# A nanobody against a DksA C4-type domain protein

The nanobody covered a surface of a *Methylophaga* DksA C4-type domain-containing protein made up of exposed strands, a neighboring helical face and a few loops. CDR3 lay mainly along the strands, CDR2 rested on the helical face, and framework residues reached a loop near the C-terminus. All structures and binding effects were computed, and none was measured.

Target sequence: MKKSLESQIYLQCPLIFRNKNAGLHVNLMQFGFDCGEGWFEILENLFLNIEAYSRQLLEQGRSIDKLPSAAQVKEKWGTLCVYIDNTDEHIETLIQAAGGRSCVTCEICGNPGKIIIESYYRVRCGICRNL

Starting nanobody: EVQLQASGGGLVQAGGSLRLSCAASGSISRGYAVAWYRQSPGKERELVAKSYSGVILYADSVKGRFTISNDAAKNTVDLQMNSLKPEDTAVYYCNANRPGATSPEDRDLDVWGQGTQVTVSS

Predicted structure:
Amino acid sequence: MKKSLESQIYLQCPLIFRNKNAGLHVNLMQFGFDCGEGWFEILENLFLNIEAYSRQLLEQGRSIDKLPSAAQVKEKWGTLCVYIDNTDEHIETLIQAAGGRSCVTCEICGNPGKIIIESYYRVRCGICRNL
Amino acid sequence: EVQLQASGGGLVQAGGSLRLSCAASGSISRGYAVAWYRQSPGKERELVAKSYSGVILYADSVKGRFTISNDAAKNTVDLQMNSLKPEDTAVYYCNANRPGATSPEDRDLDVWGQGTQVTVSS
Repeated sequence: MKKSLESQIYLQCPLIFRNKNAGLHVNLMQFGFDCGEGWFEILENLFLNIEAYSRQLLEQGRSIDKLPSAAQVKEKWGTLCVYIDNTDEHIETLIQAAGGRSCVTCEICGNPGKIIIESYYRVRCGICRNL
Repeated sequence: EVQLQASGGGLVQAGGSLRLSCAASGSISRGYAVAWYRQSPGKERELVAKSYSGVILYADSVKGRFTISNDAAKNTVDLQMNSLKPEDTAVYYCNANRPGATSPEDRDLDVWGQGTQVTVSS
């Protein structure tokens, strides 16, 4: 995804992306969001919710190194994949909801889409299916 | 570690029905994306049906005829195939992965069952 869009999320979510520059031995966030821009709103909503949850955990006494930390964001088999270190059941529920929405959202433009079945499948709307 | 076992294939007349079952060795009811694929000789493996987080998708060629369902009590993912056509003849495979996997070893791991042959005679 464009660095300018990724930076908008990073600036709003300093807790969950605190380790994005820690190198490949820690996580894969140096690759950014390896998916199309059509999923930007899905990702923004997801990470804003996890960031707000992380602030609550910090206020309740959770140490910063035990807070949720982003490990990788990508598309795989027409589904948004989000991997978080120090996750829990609440975060997993948020990730599953975002992944479900991605299955029916065009990865290019963000309009309603469906999986395009070829030698490799992806989620596209009728206008974006040939891109 | 999850392992998958597909069963229920066989020979059937056109217009008939079959039910395929994919048994899992571990829980697949939460957080797993589960799918059925098929492969005909000389063709690439294609998606037939997918289930993830309450979202269910079908290939256009099977929509209205096939139904994917998850049975948490049996820990299986089933594919009910109705109104079968000769073009549905293929080896059918089940697949699972976890788009929100928590352990690094599971993050890119696709789990595939052995195939089950479906043959539809005209």

Residues were numbered sequentially along each chain, without an antibody numbering scheme. Every change was made in the binder, on the best design so far.

## The CDR3 loop and its neighbors

The first mutant combined Ser53Gln, Asp108Ser and Asp110Glu. Ser53 had packed against target Gln96 and hydrogen-bonded to its backbone. Asp108 had formed a salt bridge with target Lys74 and a backbone hydrogen bond to Lys76, while Asp110 had hydrogen-bonded to target Trp77. The mutant was predicted to bind far less tightly than the starting design. It had no reliable pose; removing an acid beside the lysines may have contributed.

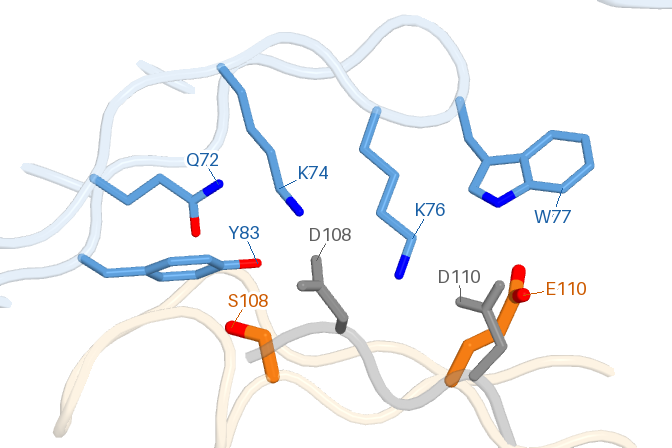
Asp110Glu and Asp108Ser laid onto the earlier pose near target Lys74, Lys76 and Trp77, with old side chains gray, new ones orange and target residues blue. Throughout, dashed lines are the polar contacts of just the one model drawn; a bond that most other predictions lack is treated as absent in the text.

Arg30Val and Thr102Glu came next. Arg30, in CDR1, had hydrogen-bonded to target Thr93, and Thr102 had rested on target Thr87 and Glu92. The predicted verdict was an improved binder, and both changes were kept. Val30 only grazed target Gln96, and Glu102 packed against Glu92. Elsewhere, binder Glu46 met target Ile117, binder Tyr52 met Gln96, and the backbone of binder Arg98 hydrogen-bonded to Tyr83. The benefit may have come from this wider settling.

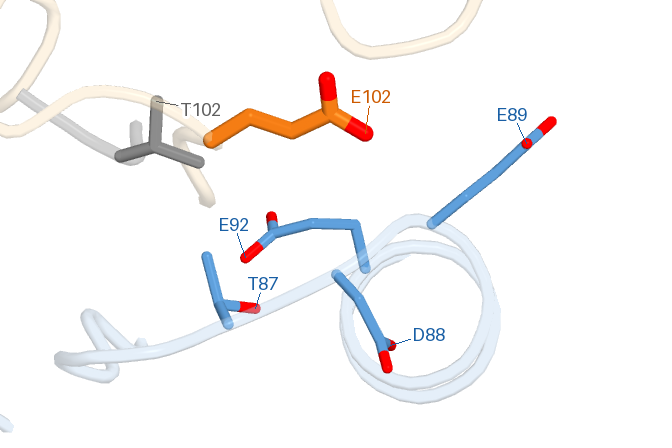
Thr102Glu beside target Thr87, Asp88, Glu89 and Glu92.

Glu102Lys alone reversed the charge of the side chain lying against target Glu92. Compared with the best design so far, it was predicted to leave a much poorer binder. The complex could not be modelled with confidence. Lysine might have seemed suited to this acidic patch, so simple charge pairing did not explain the result.

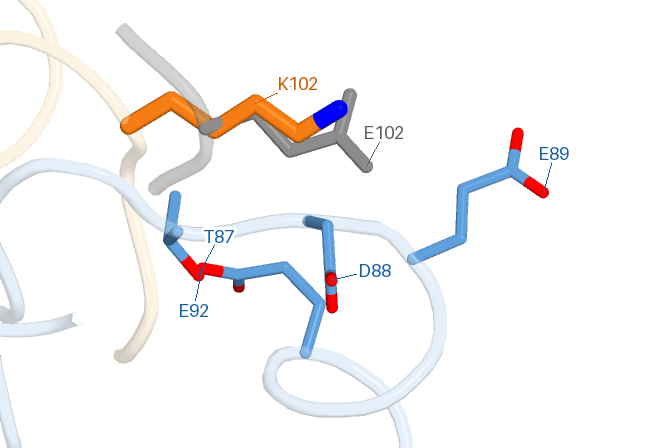
Glu102Lys beside target Asp88, Glu89 and Glu92.

## Position 99 and the CDR2 flank

Ser53Tyr, Leu57Gln and Pro99Thr altered the residue on target Gln96, the leucine on target Ile115, and a proline that packed on target Thr79 and Cys81 while pairing its backbone with Val82. In the prediction, the combination strongly disfavored complex formation. No dependable pose emerged. Crowding at 53 or polarity at 57 could have been responsible.

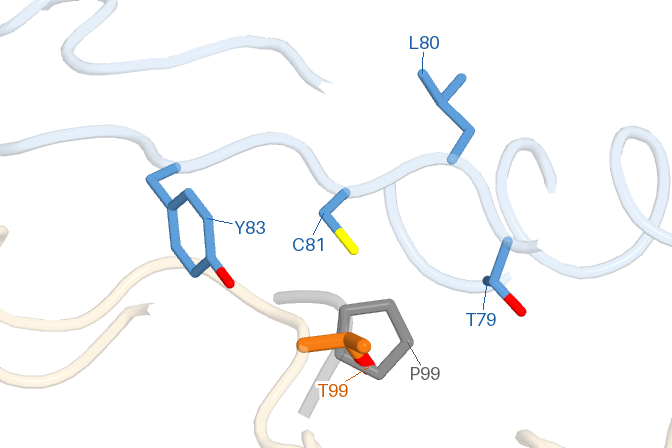
Pro99Thr near target Thr79, Cys81 and Tyr83.

Another mutant carried Ile56Asn, Pro99Val and Glu102Thr. Ile56 had made no lasting target contact, Pro99 had sat on target Thr79, Cys81 and Val82, and Glu102 on target Glu92. Binding was expected to be much weaker than for the best design so far. With the pose uncertain, no contacts could explain the loss.

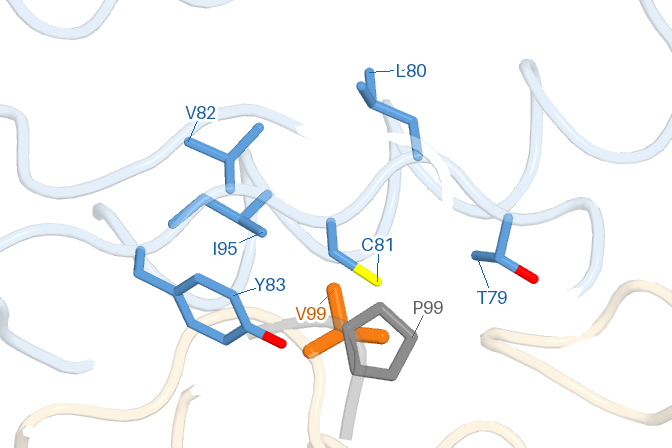
Pro99Val near target Thr79, Cys81 and Val82.

Leu57Ile and Leu109Glu replaced one leucine resting on target Ile115 and another just brushing target Lys76. The computed verdict was a severely impaired binder. The nanobody found no well-defined position, leaving the cause open.

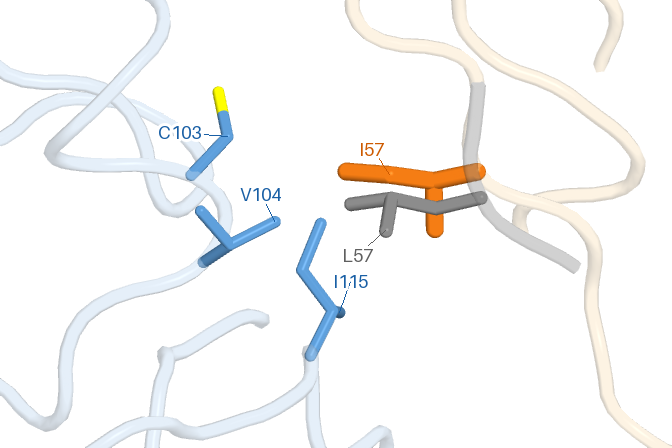
Leu57Ile near target Cys103, Val104 and Ile115.

Asn97Leu, Pro99Thr and Ala101Gly reworked the start of CDR3. Asn97 had skimmed target Trp77, Pro99 had contacted target Thr79, Cys81 and Val82, and Ala101 had packed on target Tyr83 with a backbone hydrogen bond to Glu92. The trio was predicted to make a better binder and was carried forward.

Leu97 packed against target Lys76, Trp77 and Cys81, while Thr99 retained Cys81 and Val82. Gly101 kept the Glu92 bond and added a backbone pairing with target Ile84. Nonpolar burial and a more flexible backbone plausibly outweighed the contacts lost by binder Tyr52, Glu102 and Arg107, though no change was tested alone.

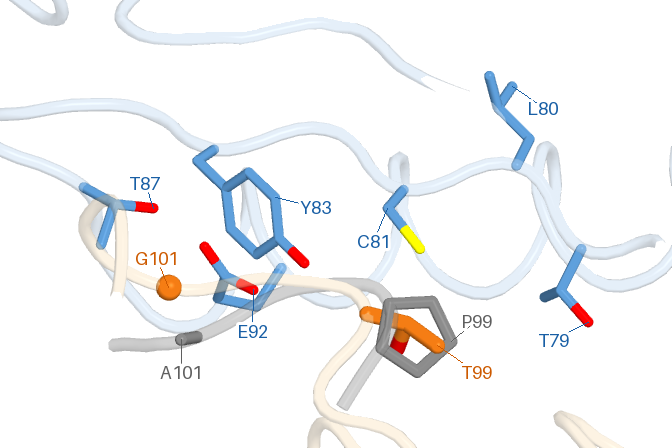
Pro99Thr and Ala101Gly near target Cys81, Tyr83 and Glu92.

Thr99Lys was paired with Glu102Thr. Thr99 had held target Cys81 and Val82, and Glu102 had come to lie near the like charge of target Asp85. The pair was computed to disfavor complex formation heavily, with no credible pose. A long, charged side chain may have fitted poorly at 99, but both mutants that restored Thr102 had fared badly, so the cause was ambiguous.

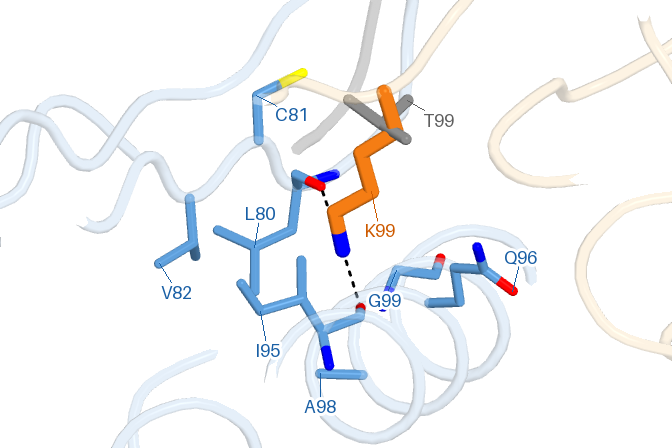
Thr99Lys near target Cys81, Val82, Ile95 and Gln96.

Thr99Phe and Gly100Arg enlarged the residue on target Cys81 and Val82, along with a glycine that lightly touched target Val82, Tyr83, Glu92 and Ile95. This mutant was expected to bind less tightly than the best design so far. Phe99 preserved the threonine's contacts, and Arg100 packed on target Glu92 and Ile95, forming a salt bridge with the former. However, binder Leu97 lost target Trp77, and binder Tyr52 and Val55 shifted toward Cys103. The added bulk may have displaced the neighboring contacts.

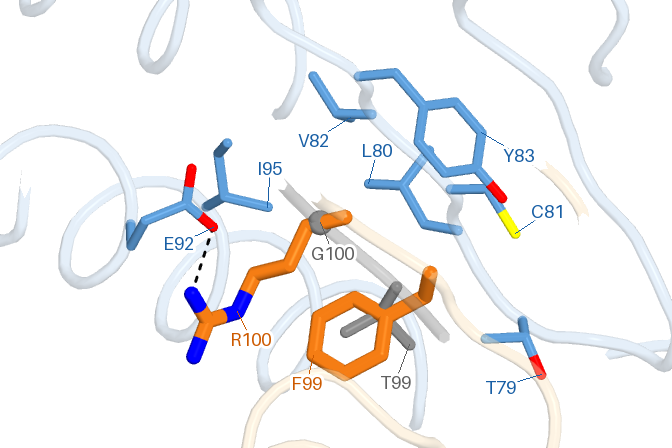
Thr99Phe and Gly100Arg near target Cys81, Val82, Glu92 and Ile95.

## The helical face and the CDR3 turn

Gly31Arg, Val55Ala and Leu57Ile changed a glycine grazing target Gln96, a valine on target Gly100, and the leucine then touching target Cys103 and Ile115. The modelled verdict was an impaired binder. Arg31 gained a salt bridge with target Glu89, and Ala55 and Ile57 kept the same partners, so the contacts offered no clear explanation.

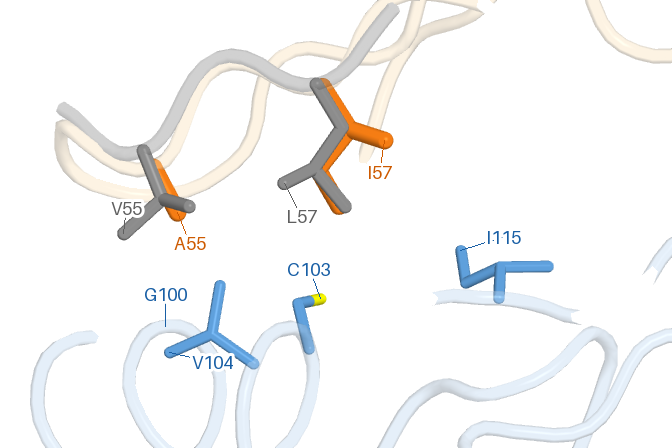
Leu57Ile and Val55Ala near target Gly100, Cys103 and Ile115.

Val55Ile and Thr99Leu enlarged the side chains on target Gly100 and Cys81, the latter at the position paired with target Val82. They were predicted to leave a far poorer binder, whose placement was unreliable. Either site may have had little spare room.

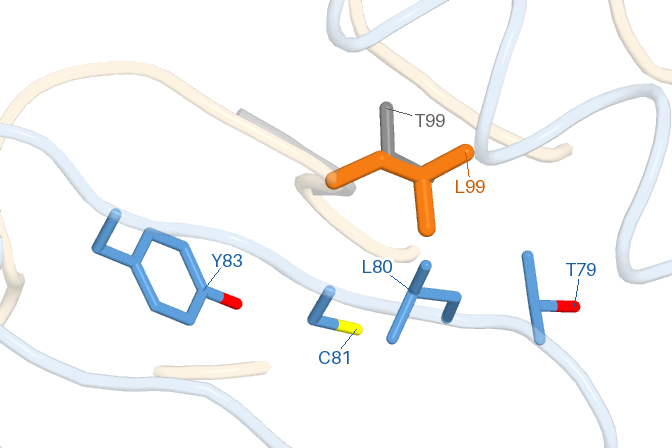
Thr99Leu near target Thr79, Cys81 and Tyr83.

Gly100Phe and Gly101Lys replaced both CDR3 glycines. The first had lightly touched target Val82, Tyr83, Glu92 and Ile95; the second had hydrogen-bonded through its backbone to target Ile84 and Glu92. The model indicated that complex formation was greatly disfavored, and gave no trustworthy pose. Large side chains probably hindered the loop's close approach to the strand.

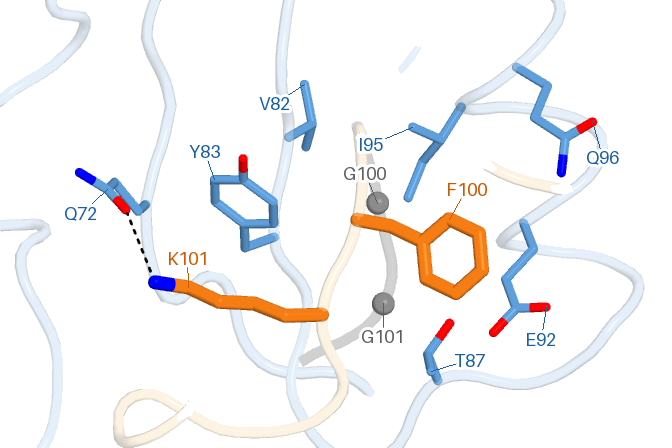
Gly101Lys and Gly100Phe near target Val82, Tyr83, Glu92 and Ile95.

Tyr52His and Gly101Tyr altered the ring lying on target Thr79, Gln96 and Gly99, and the glycine bonded to target Ile84 and Glu92. Predicted binding was much weaker than for the best design so far. His52 touched target Gln96, Gly99, Gly100 and Cys103 but not Thr79. Tyr101 packed on target Glu92 and kept that hydrogen bond, but lost the Ile84 pairing. Both losses suggested a looser hold on the strand.

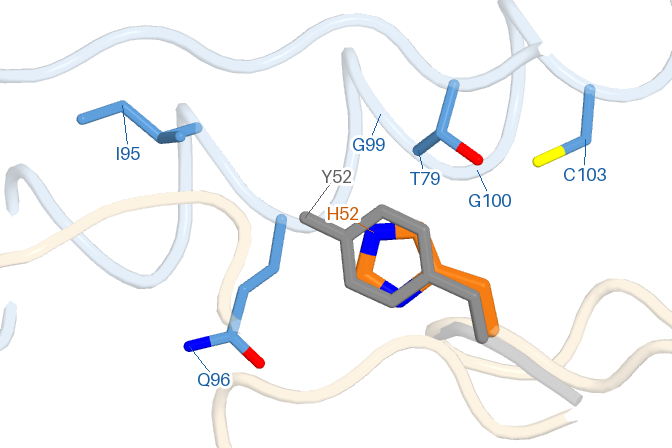
Tyr52His near target Thr79, Gln96, Gly99 and Cys103.

## The lysine pair and adjoining surface

Leu109Glu returned as a single change, at a leucine that by then packed on target Tyr83. The verdict from the prediction was an improved binder, and the change was retained. Glu109 kept Tyr83, packed against target Lys74 and formed salt bridges with both Lys74 and Lys76. Its carbon stem apparently preserved the packing while its carboxylate complemented the lysines. The earlier loss with this change may have reflected the accompanying Leu57Ile or the different CDR3.

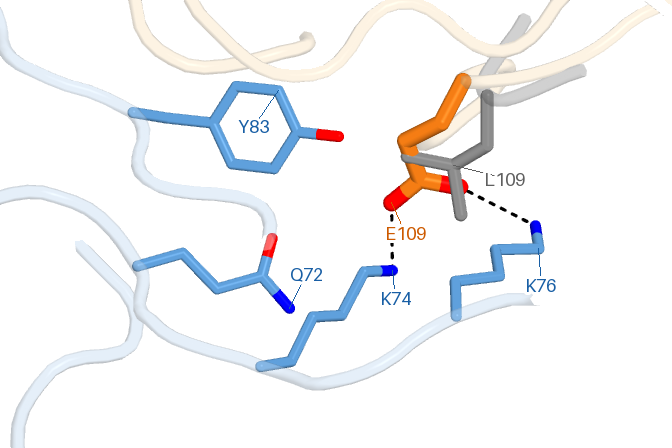
Leu109Glu near target Lys74, Lys76 and Tyr83.

Tyr52Pro, Leu97Phe and Thr99Val followed. Tyr52 had covered target Thr79, Gln96 and Gly99; Leu97 had touched target Lys76, Trp77 and Cys81; and Thr99 had held target Cys81 and Val82. Against the best design so far, this was predicted to be a much poorer binder. Pro52 reached only target Cys103, Phe97 exchanged Lys76 for Thr79, and Val99 added Gln96. Binder Gly31 and Asp110 gained contacts, while Arg45, Ser103 and Glu109 lost some. Removing the tyrosine's broad ring was a plausible cause, though it was not isolated.

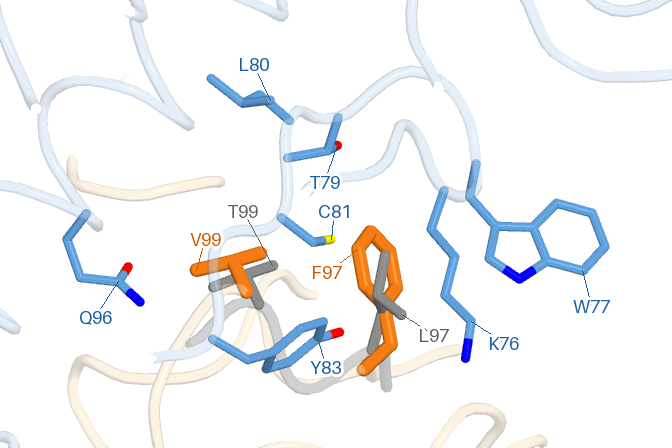
Thr99Val and Leu97Phe near target Lys76, Trp77, Thr79 and Cys81.

Glu109Lys reversed the charge that bridged target Lys74 and Lys76 beside Tyr83. According to the model, it disfavored complex formation. Lys109 still packed on Tyr83 and hydrogen-bonded to target Gln72, but lost both salt bridges and sat near the positive Lys74. Since leucine, glutamate and lysine all reached Tyr83, charge most likely accounted for glutamate's advantage.

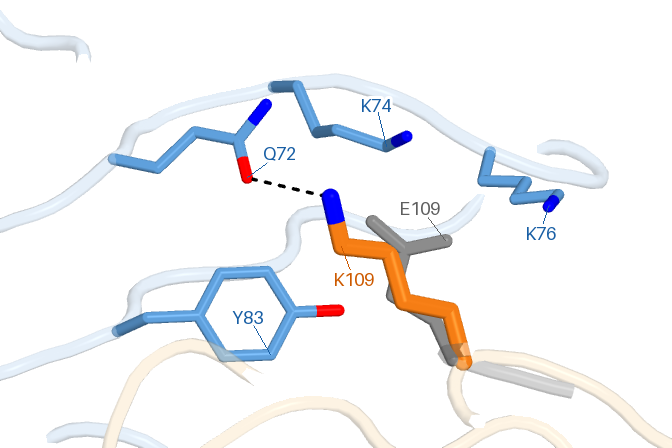
Glu109Lys near target Gln72, Lys74, Lys76 and Tyr83.

Tyr52Lys, Leu57Met and Gly100Ala changed the ring on target Thr79, Gln96 and Gly99, the leucine on target Cys103, and the glycine skimming target Val82, Tyr83, Glu92 and Ile95. The mutant was expected to bind far less tightly than the best design so far. Its pose was unresolved, although a flexible, charged lysine seemed a poor substitute for a flat ring against the helix.

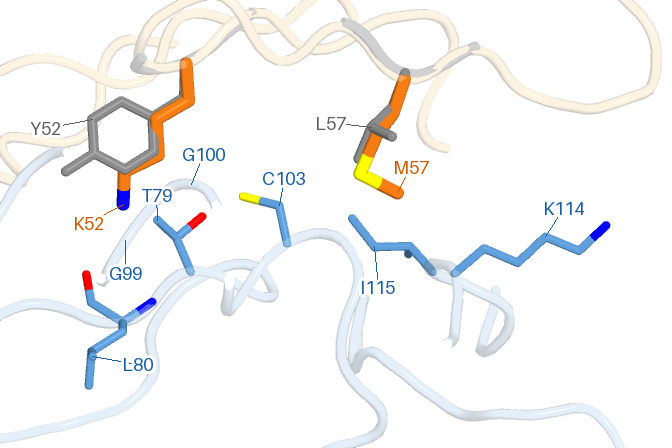
Tyr52Lys and Leu57Met laid onto the earlier pose near target Thr79, Gly99, Cys103 and Ile115.

## The interface as a whole

The best design overall carried Arg30Val, Asn97Leu, Pro99Thr, Ala101Gly, Thr102Glu and Leu109Glu. It was predicted to bind far better than the starting nanobody, with a confidently modelled interface.

Final nanobody: EVQLQASGGGLVQAGGSLRLSCAASGSISVGYAVAWYRQSPGKERELVAKSYSGVILYADSVKGRFTISNDAAKNTVDLQMNSLKPEDTAVYYCNALRTGGESPEDRDEDVWGQGTQVTVSS

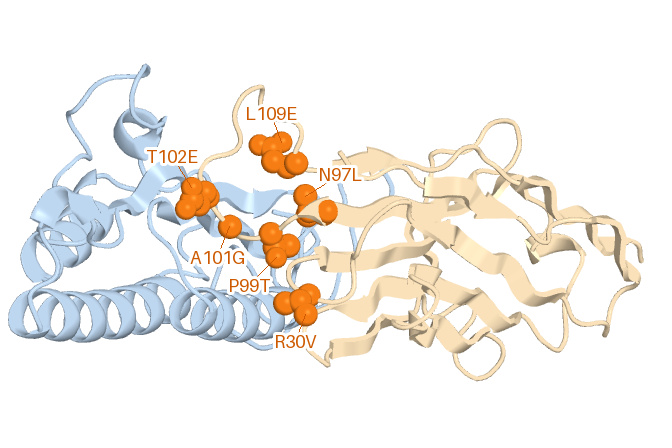
The final complex, with the target pale blue, the binder pale orange and side chains that differ from the start as orange spheres.

The predictions favored a CDR3 lying close along target Cys81 to Asp85, with backbone hydrogen bonds from binder Arg98, Thr99, Gly101 and Ser103. The preferred combination had leucine at 97 against target Trp77, compact threonine at 99 and glycines at 100 and 101. Target Lys74 and Lys76 called for acids, supplied by binder Glu109 and Asp110. At binder position 102, glutamate was preferred to lysine despite acidic surroundings.

On the helical face, the favored designs kept aromatic Tyr52, small Ser53 and nonpolar Val55 and Leu57, with binder Lys50 hydrogen-bonding to target Trp77 and Thr79. In the framework, Tyr37, Leu47 and Trp112 packed on target Tyr121, Ile115 and Trp77, respectively, and Asp60 paired with target Lys114.

The predictions argued most directly against lysine at binder positions 102 and 109. Evidence from combined changes also discouraged bulk at 99 to 101 and replacement of Tyr52 or Leu57, even when the mutant gained a salt bridge.